The target is a putative zinc ribbon domain-containing protein from Lactobacillales.

Target sequence: MAQKVFCQSCGMPLQNKADFGTNKDGSFSTEYCSYCYLNGEFVDPNATVASMIAVGEKGIEQNPQMGKITKFFLKKMYPMQVKNLKRWK

Starting nanobody, numbered sequentially along the chain: QVQLQESGGGLVQAGGSLRLSCTTSGFSEFGRYISWFRQAPGEEREFVGAISLRSDVTDYADSVEGRFTISRDNAKNTFYLQMNSLKTEDTAVYYCARNDLFFSSDYTPESYDVWGQGTQVTVSS

Modelled complex:
């Protein structure tokens, strides 16, 4: 079974072709997702760890298929997860 | 609130072409891609293809690759599914859907938080 890879900017899982960002040469990134990273650059180069966390927390809260308990734990854990990603170290 | 609406379905002969549209009535910064799914009677929703919201990278199910193309307009409010070389097996209700950042990255219906109501495509022999 293939090991899951996570975007080193936002923490989202990377599995399918459309998930991966792109490098300057057009090849797929091995570390960043298509939401965060294009043509070898971050889409929002002025994003901060705090702004990334805010986006993710809002997404978790608005997910209708996620139960209350799961949302609670993910929202508590997500800031630490983001702070440990390569982009923000 | 983000809403999606499909249009452009209809009856077409095998070998023909049809273009579906998906319009958004709002915007959310949480999704990674817009995808097309289809559902034949008695079947589960099947992934057709996806387009990344920021990079326009496309991905397709094997059964449609080379025949279907996903694109978007310059206003970024409309996504298209161009279907060429249609087969009777392509008959289905077609849906557009938006994924959420925090769902699974696979192309299963559970990874998508917003769905259109669907548009019928019927391919006759």

All structures and outcomes described here are computed predictions rather than measurements.

## Candidate 1: Phe102Lys and Tyr107Glu

In the binder's CDR3 loop, Phe102 lies against target Met12, Gly56, Gly59, Ile60 and Tyr78, while Tyr107 meets target Asn16. After Phe102Lys and Tyr107Glu, the binder is predicted to hold the target far more loosely than the starting design, which remains the baseline. Neither new residue can be placed reliably. Burying a lysine in a largely nonpolar site is a plausible cause, although the swaps are not tested separately.

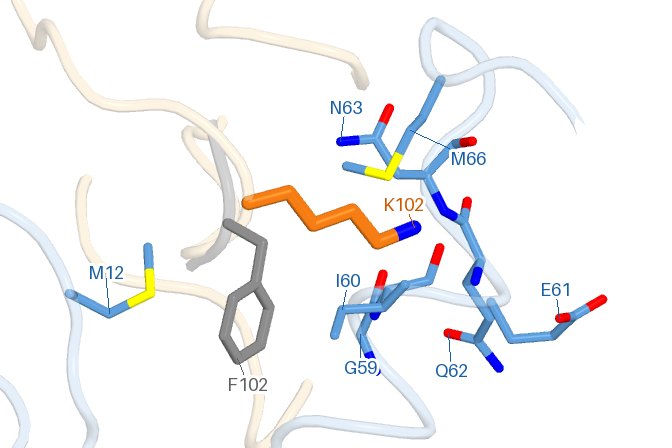
Phe102Lys laid onto the earlier pose, with the old side chain gray, the new one orange and target residues, including Met12 and Ile60, blue. The close-ups each come from a single predicted structure, whose polar contacts are dashed; the description keeps to bonds found in a majority of the models.

## Candidate 2: Phe103Leu

Binder Phe103 rests on the target's polar Asn63 and Gln65. The complex bearing Phe103Leu is likely about as tight as the baseline, and the swap is not kept. Leucine instead reaches target Met12, Ile60, Met66 and Leu74. These partners suit it, but losses elsewhere, including the hydrogen bond from binder Arg32 to the backbone of target Pro13, may offset any benefit.

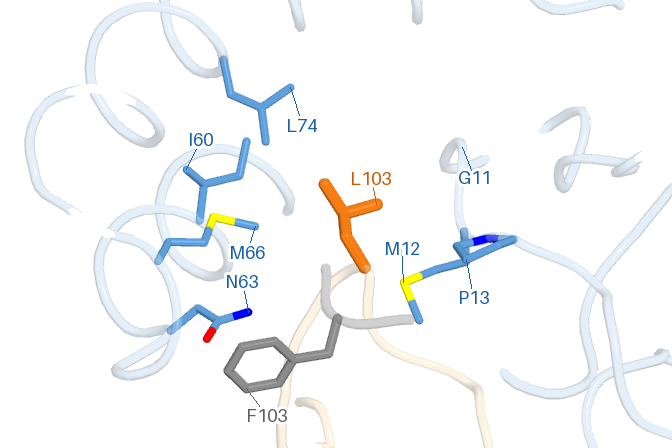
Phe103Leu among target Met12, Ile60, Asn63, Met66 and Leu74.

## Candidate 3: Arg32Lys

Arg32, in CDR1, touches target Met12, bonds to the Pro13 backbone and forms a salt bridge with Asp19. Against the baseline, Arg32Lys is predicted to leave binding essentially unchanged, so arginine stays. Lysine retains only the Met12 contact, suggesting that arginine's polar interactions add little here.

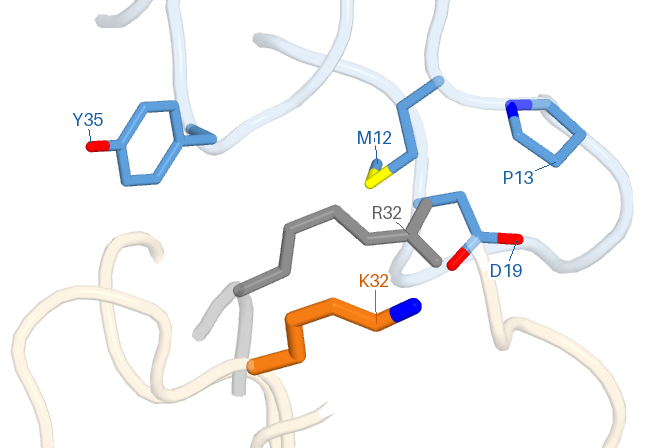
Arg32Lys beside target Met12, Pro13 and Asp19.

## Candidate 4: Leu101Phe and Asp113Tyr

In CDR3, Leu101 contacts target Met12 and Tyr35, and Asp113 grazes target Pro64. With Leu101Phe and Asp113Tyr installed, the binder is expected to prove equivalent to the baseline, and neither is retained. Phenylalanine adds target Cys10 to the old contacts, and tyrosine covers target Pro64 and Gln65. The extra aromatic surface apparently brings no net benefit.

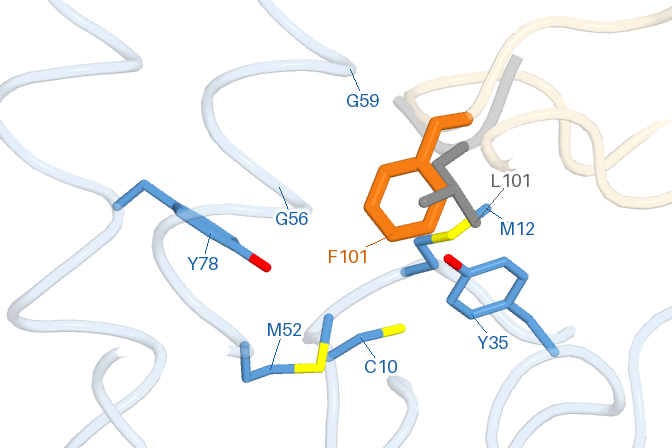
Leu101Phe near target Cys10, Met12 and Tyr35.

## Candidate 5: Leu101Gly and Phe103Leu

Leu101Gly removes the side chain touching target Met12 and Tyr35, while Phe103Leu replaces the ring on target Asn63 and Gln65. Together the swaps increase predicted affinity, and this candidate becomes the baseline.

Binder Gly101 only skims target residues 63 to 65, Leu103 settles against target Met12, Ile60 and Leu74, and binder Asp100 gains contact with target Pro64. Since Phe103Leu alone is neutral, glycine appears to make the difference, perhaps by giving the leucine-bearing loop room to fit.

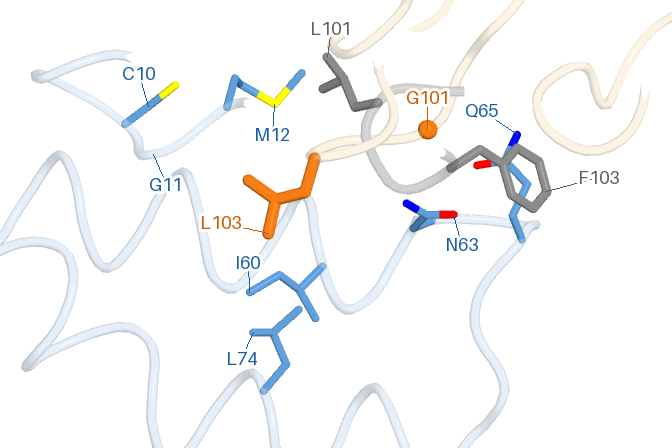
Leu101Gly and Phe103Leu near target Met12, Ile60, Asn63 and Leu74, with the old binder laid onto the new pose.

## Candidate 6: Ser104Gly

Binder Ser104 forms hydrogen bonds with target Asn63 and Gln65. After Ser104Gly, the modelled binder holds the target more loosely than the baseline does, so serine stays. Glycine merely brushes target Pro13, and binder Asp100 and Leu103 lose target Pro64 and Leu74, respectively. The serine probably helps to position the loop.

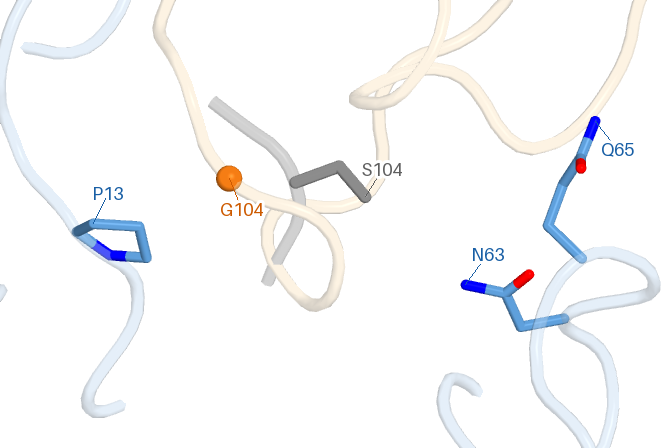
Ser104Gly with target Pro13, Asn63 and Gln65.

## Candidate 7: Glu29Arg and Val57Phe

Glu29 in CDR1 forms a salt bridge with target Lys58, and Val57 in CDR2 lies against target Lys17 and Phe28. The complex bearing Glu29Arg and Val57Phe is likely much looser than the baseline, and both are dropped. Arginine puts a positive charge beside Lys58, while phenylalanine trades Lys17 for target Thr22. Repulsion and added bulk could each contribute.

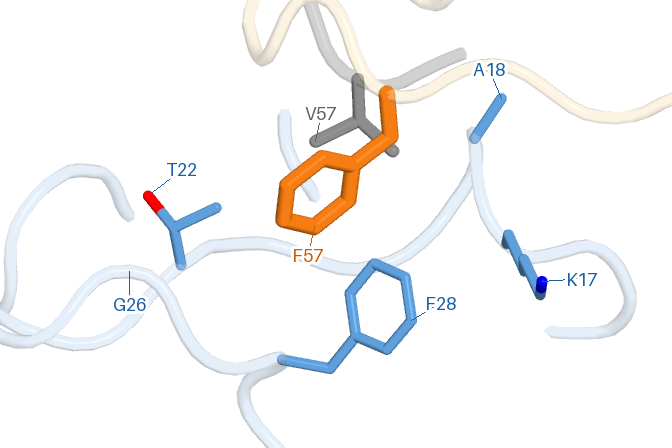
Val57Phe beside target Lys17, Thr22 and Phe28.

## Candidate 8: Asp113Asn

Binder Asp113 now rests on target Pro64. Against the baseline, Asp113Asn is predicted to yield a better binder, and it is carried forward. Asparagine keeps the same contact, while binder Ser104 loses its bond to target Gln65, so the contacts do not explain the gain. A small neutral amide may be easier than a carboxylate to shield from water.

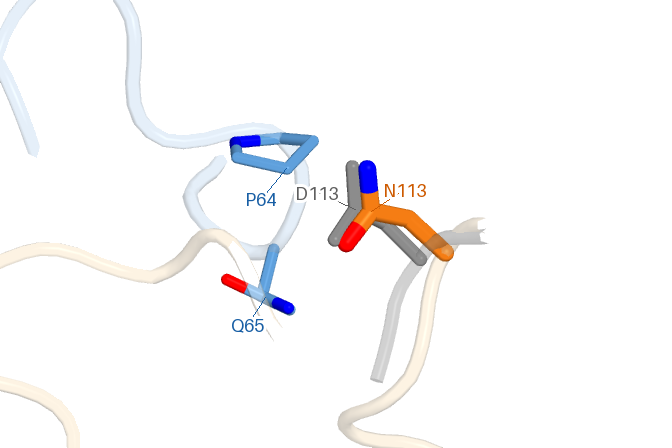
Asp113Asn next to target Pro64 and Gln65.

## Candidate 9: Gly101Leu

Binder Gly101 makes only glancing contact with target Asn63 and Pro64. With Gly101Leu installed, the binder is expected to prove inferior to the baseline, which stands. Leucine presses on target Asn63, Pro64 and Gln65, but binder Phe30 loses target Gln62 and binder Asn113 loses Pro64. The side chain seems to gain its contacts by displacing others.

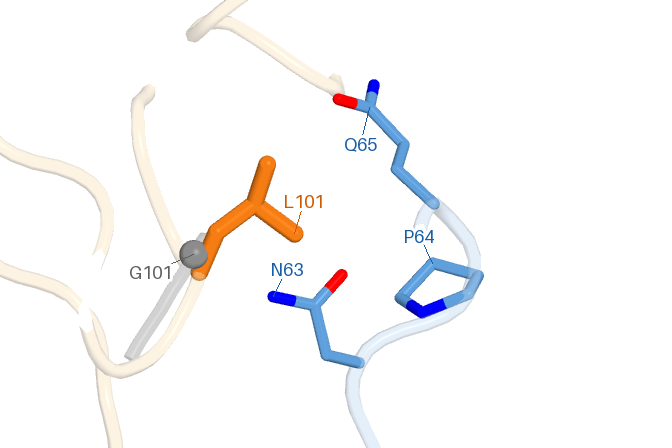
Gly101Leu against target Asn63, Pro64 and Gln65.

## Candidate 10: Glu29Arg

Glu29Arg, now alone, reverses the binder charge paired with target Lys58. The swap decreases computed affinity and is set aside. Like charges sit close together in place of the salt bridge, and binder Phe30 parts from target Gln62. Electrostatics is the likely cause, and may also explain part of the loss in candidate 7.

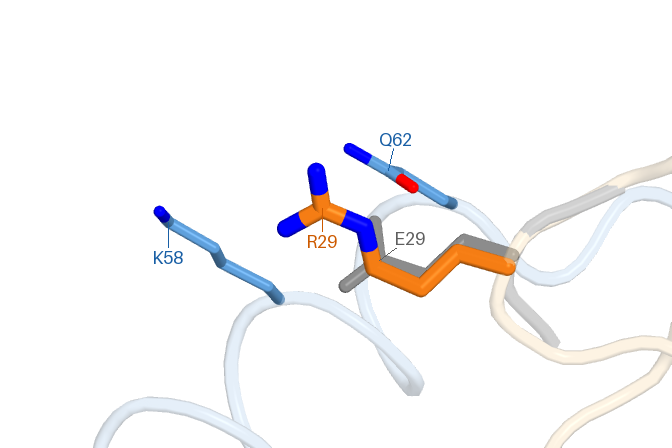
Glu29Arg near target Lys58 and Gln62.

## Candidate 11: Gly101Leu and Asp106Gly

Both CDR3 residues touch the target only lightly, Gly101 at Asn63 and Pro64, and Asp106 at Asn16. After Gly101Leu and Asp106Gly, the binder is predicted to hold on more loosely than the baseline, and neither is kept. Leucine again meets target residues 63 to 65, with the losses seen in candidate 9, while Gly106 skims target Gln15, Asn16 and Asp19. The leucine alone could account for the decline.

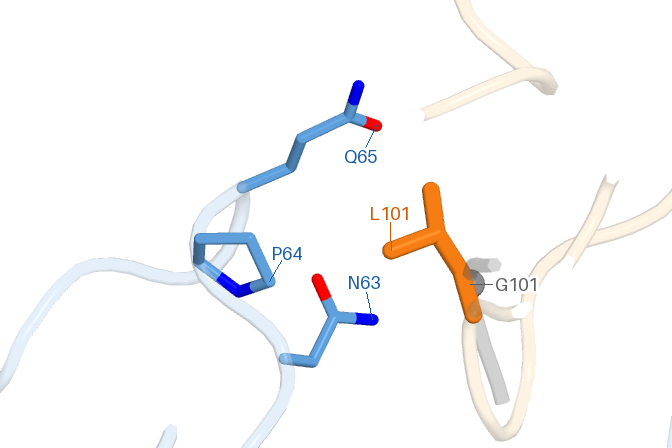
Gly101Leu in the double swap, with target Asn63, Pro64 and Gln65.

## Candidate 12: Arg54Ser

Arg54, in CDR2, lies along target Ser34 and Tyr35. The complex bearing Arg54Ser is likely looser than the baseline, so arginine remains. Serine forms a hydrogen bond to the Ser34 backbone but no longer reaches Tyr35, and that bond apparently cannot replace what the long, charged side chain supplies.

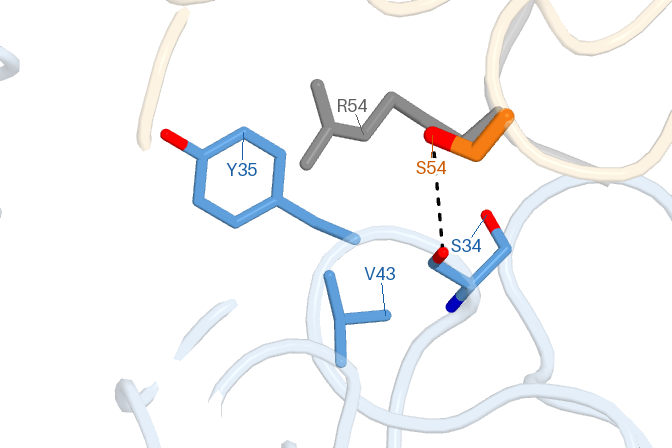
Arg54Ser with target Ser34, Tyr35 and Val43.

## Candidate 13: Ser105Gly

Binder Ser105 contacts target Pro13 and Gln15, and hydrogen-bonds to Asp19 and, through its backbone, Asn16. Against the baseline, Ser105Gly is predicted to give a better binder, which becomes the new baseline.

Glycine has no lasting contact with the target, but binder Asn99 and Ser104 both gain hydrogen bonds to target Gln65. Releasing this part of CDR3 may let the rest of the loop sit more favorably.

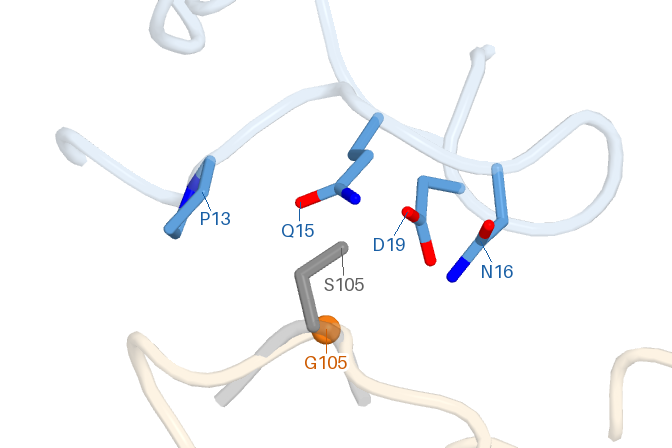
Ser105Gly near target Pro13, Gln15, Asn16 and Asp19.

## Candidate 14: Arg54Tyr

Binder Arg54 still lies against target Ser34 and Tyr35. With Arg54Tyr installed, the binder is expected to prove inferior, and the baseline is unchanged. Tyrosine touches the same pair, yet CDR3 loses the Asn99 and Ser104 bonds to target Gln65 and the Asp100 contact with target Pro64. A rigid ring may shift how the whole binder sits.

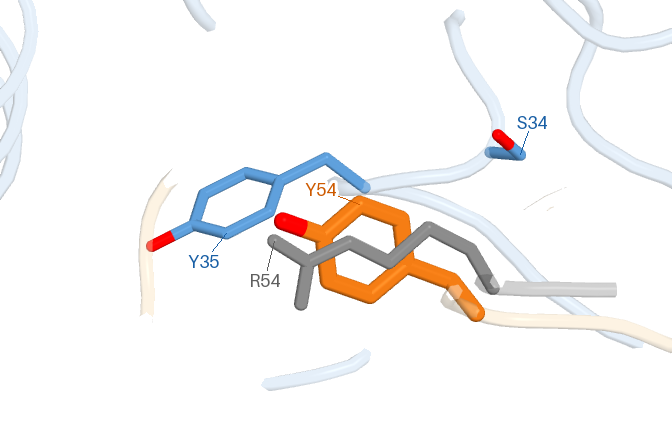
Arg54Tyr against target Ser34 and Tyr35.

## Candidate 15: Asp59Ser

Asp59, in CDR2, rests on target Lys17 and hydrogen-bonds to its backbone. Asp59Ser decreases predicted affinity and is not retained. Serine scarcely reaches Lys17, and no other contact changes, which points to a local loss caused by the shorter, uncharged side chain.

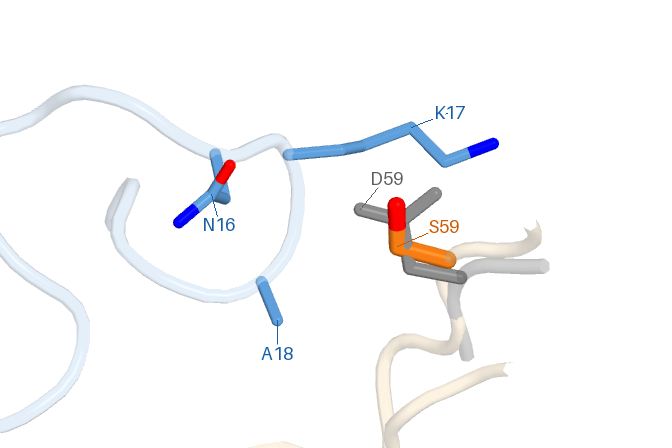
Asp59Ser beside target Asn16, Lys17 and Ala18.

## Candidate 16: Asn99Asp and Ser104Ala

Binder Asn99 and Ser104 both hydrogen-bond to target Gln65. After Asn99Asp and Ser104Ala, the modelled binder holds the target far more loosely than the baseline, which stands. Aspartate makes no stable contact, and alanine only grazes target Asn63. Losing both bonds is the probable cause, though each swap's share is unknown.

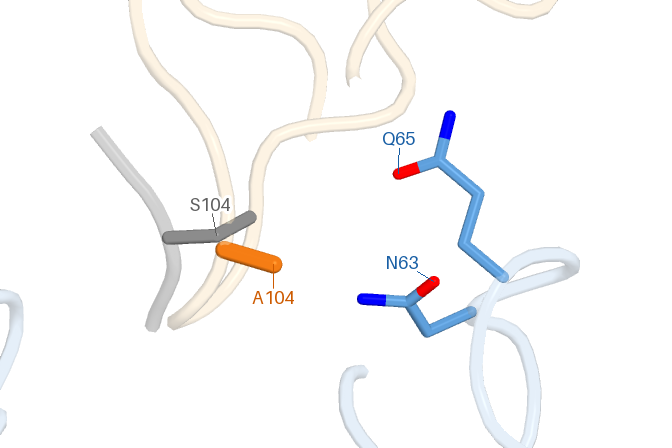
Ser104Ala near target Asn63 and Gln65.

## Candidate 17: Phe30Asp

Phe30, in CDR1, lies against target Tyr35 and the helical residues Val55, Lys58, Gly59 and Gln62. The complex bearing Phe30Asp is likely far looser than the baseline, and the swap is dropped. Aspartate forms a salt bridge with target Lys58, but binder Glu29 loses its own. Merely exchanging ion pairs presumably leaves the lost aromatic packing uncompensated.

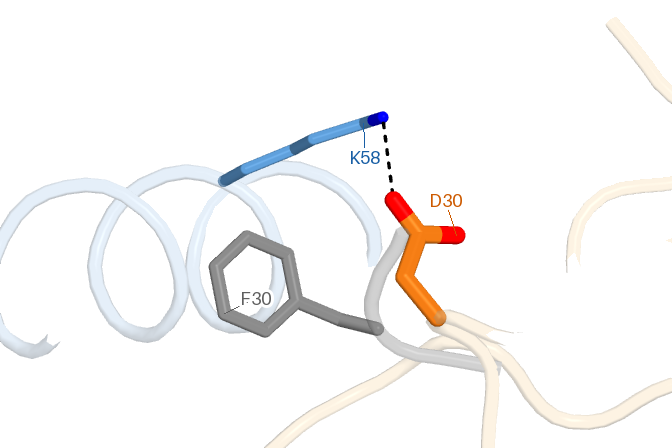
Phe30Asp and target Lys58, with the old binder laid onto the new pose.

## Candidate 18: Gly101Leu

In the baseline carrying Gly105, binder Gly101 lightly brushes target Met12, Asn63 and Gln65. Against this baseline, Gly101Leu is predicted to leave a much poorer binder, so glycine stays. Leucine again occupies target residues 63 to 65, while binder Phe30, Asn99 and Asp100 lose target Gln62, Gln65 and Pro64, respectively. Crowding is once more the likely explanation.

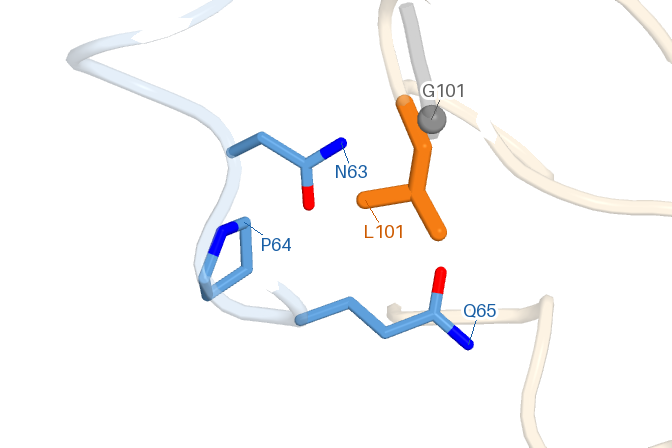
Gly101Leu alongside target Asn63, Pro64 and Gln65.

## The resulting design and the target's preferences

Candidate 13 is the best design overall, combining Leu101Gly, Phe103Leu, Ser105Gly and Asp113Asn. It is predicted to bind far better than the start, with moderate confidence in the modelled interface.

Final sequence: QVQLQESGGGLVQAGGSLRLSCTTSGFSEFGRYISWFRQAPGEEREFVGAISLRSDVTDYADSVEGRFTISRDNAKNTFYLQMNSLKTEDTAVYYCARNDGFLSGDYTPESYNVWGQGTQVTVSS

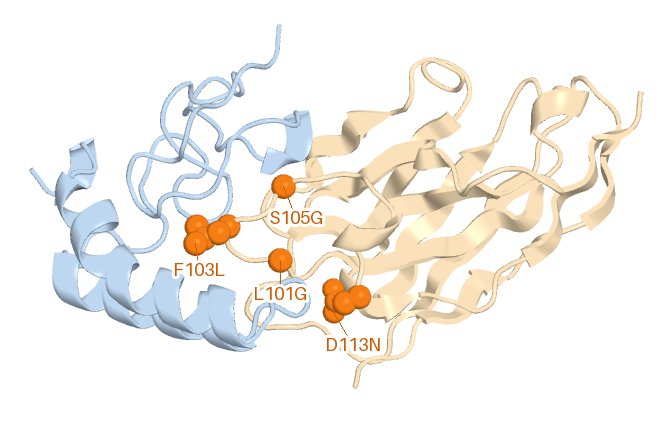
The final complex, with the target pale blue, the binder pale orange and side chains that differ from the start as orange spheres.

The predictions favor a binder with a hydrophobic center: an aromatic ring at position 30 against target Tyr35 and the helix around Gly59, Phe102 between target Met12 and that helix, and Leu103 against target Met12, Ile60 and Tyr78. Around this center they favor glutamate at binder position 29 facing target Lys58, arginine at 54 along target Ser34 and Tyr35, and aspartate at 59 reaching the backbone of target Lys17. In CDR3, small neutral polar residues suit target Gln65 and Pro64, namely Asn99, Ser104 and Asn113, while glycines at 101 and 105 appear to let the loop fit.

The predictions argue against a positive charge at binder position 29, serine or tyrosine at 54, serine at 59, leucine at 101 alongside Leu103, and removal of the hydroxyl at 104. They also disfavor a charged replacement for Phe30 and, on the evidence of a double swap, probably for Phe102.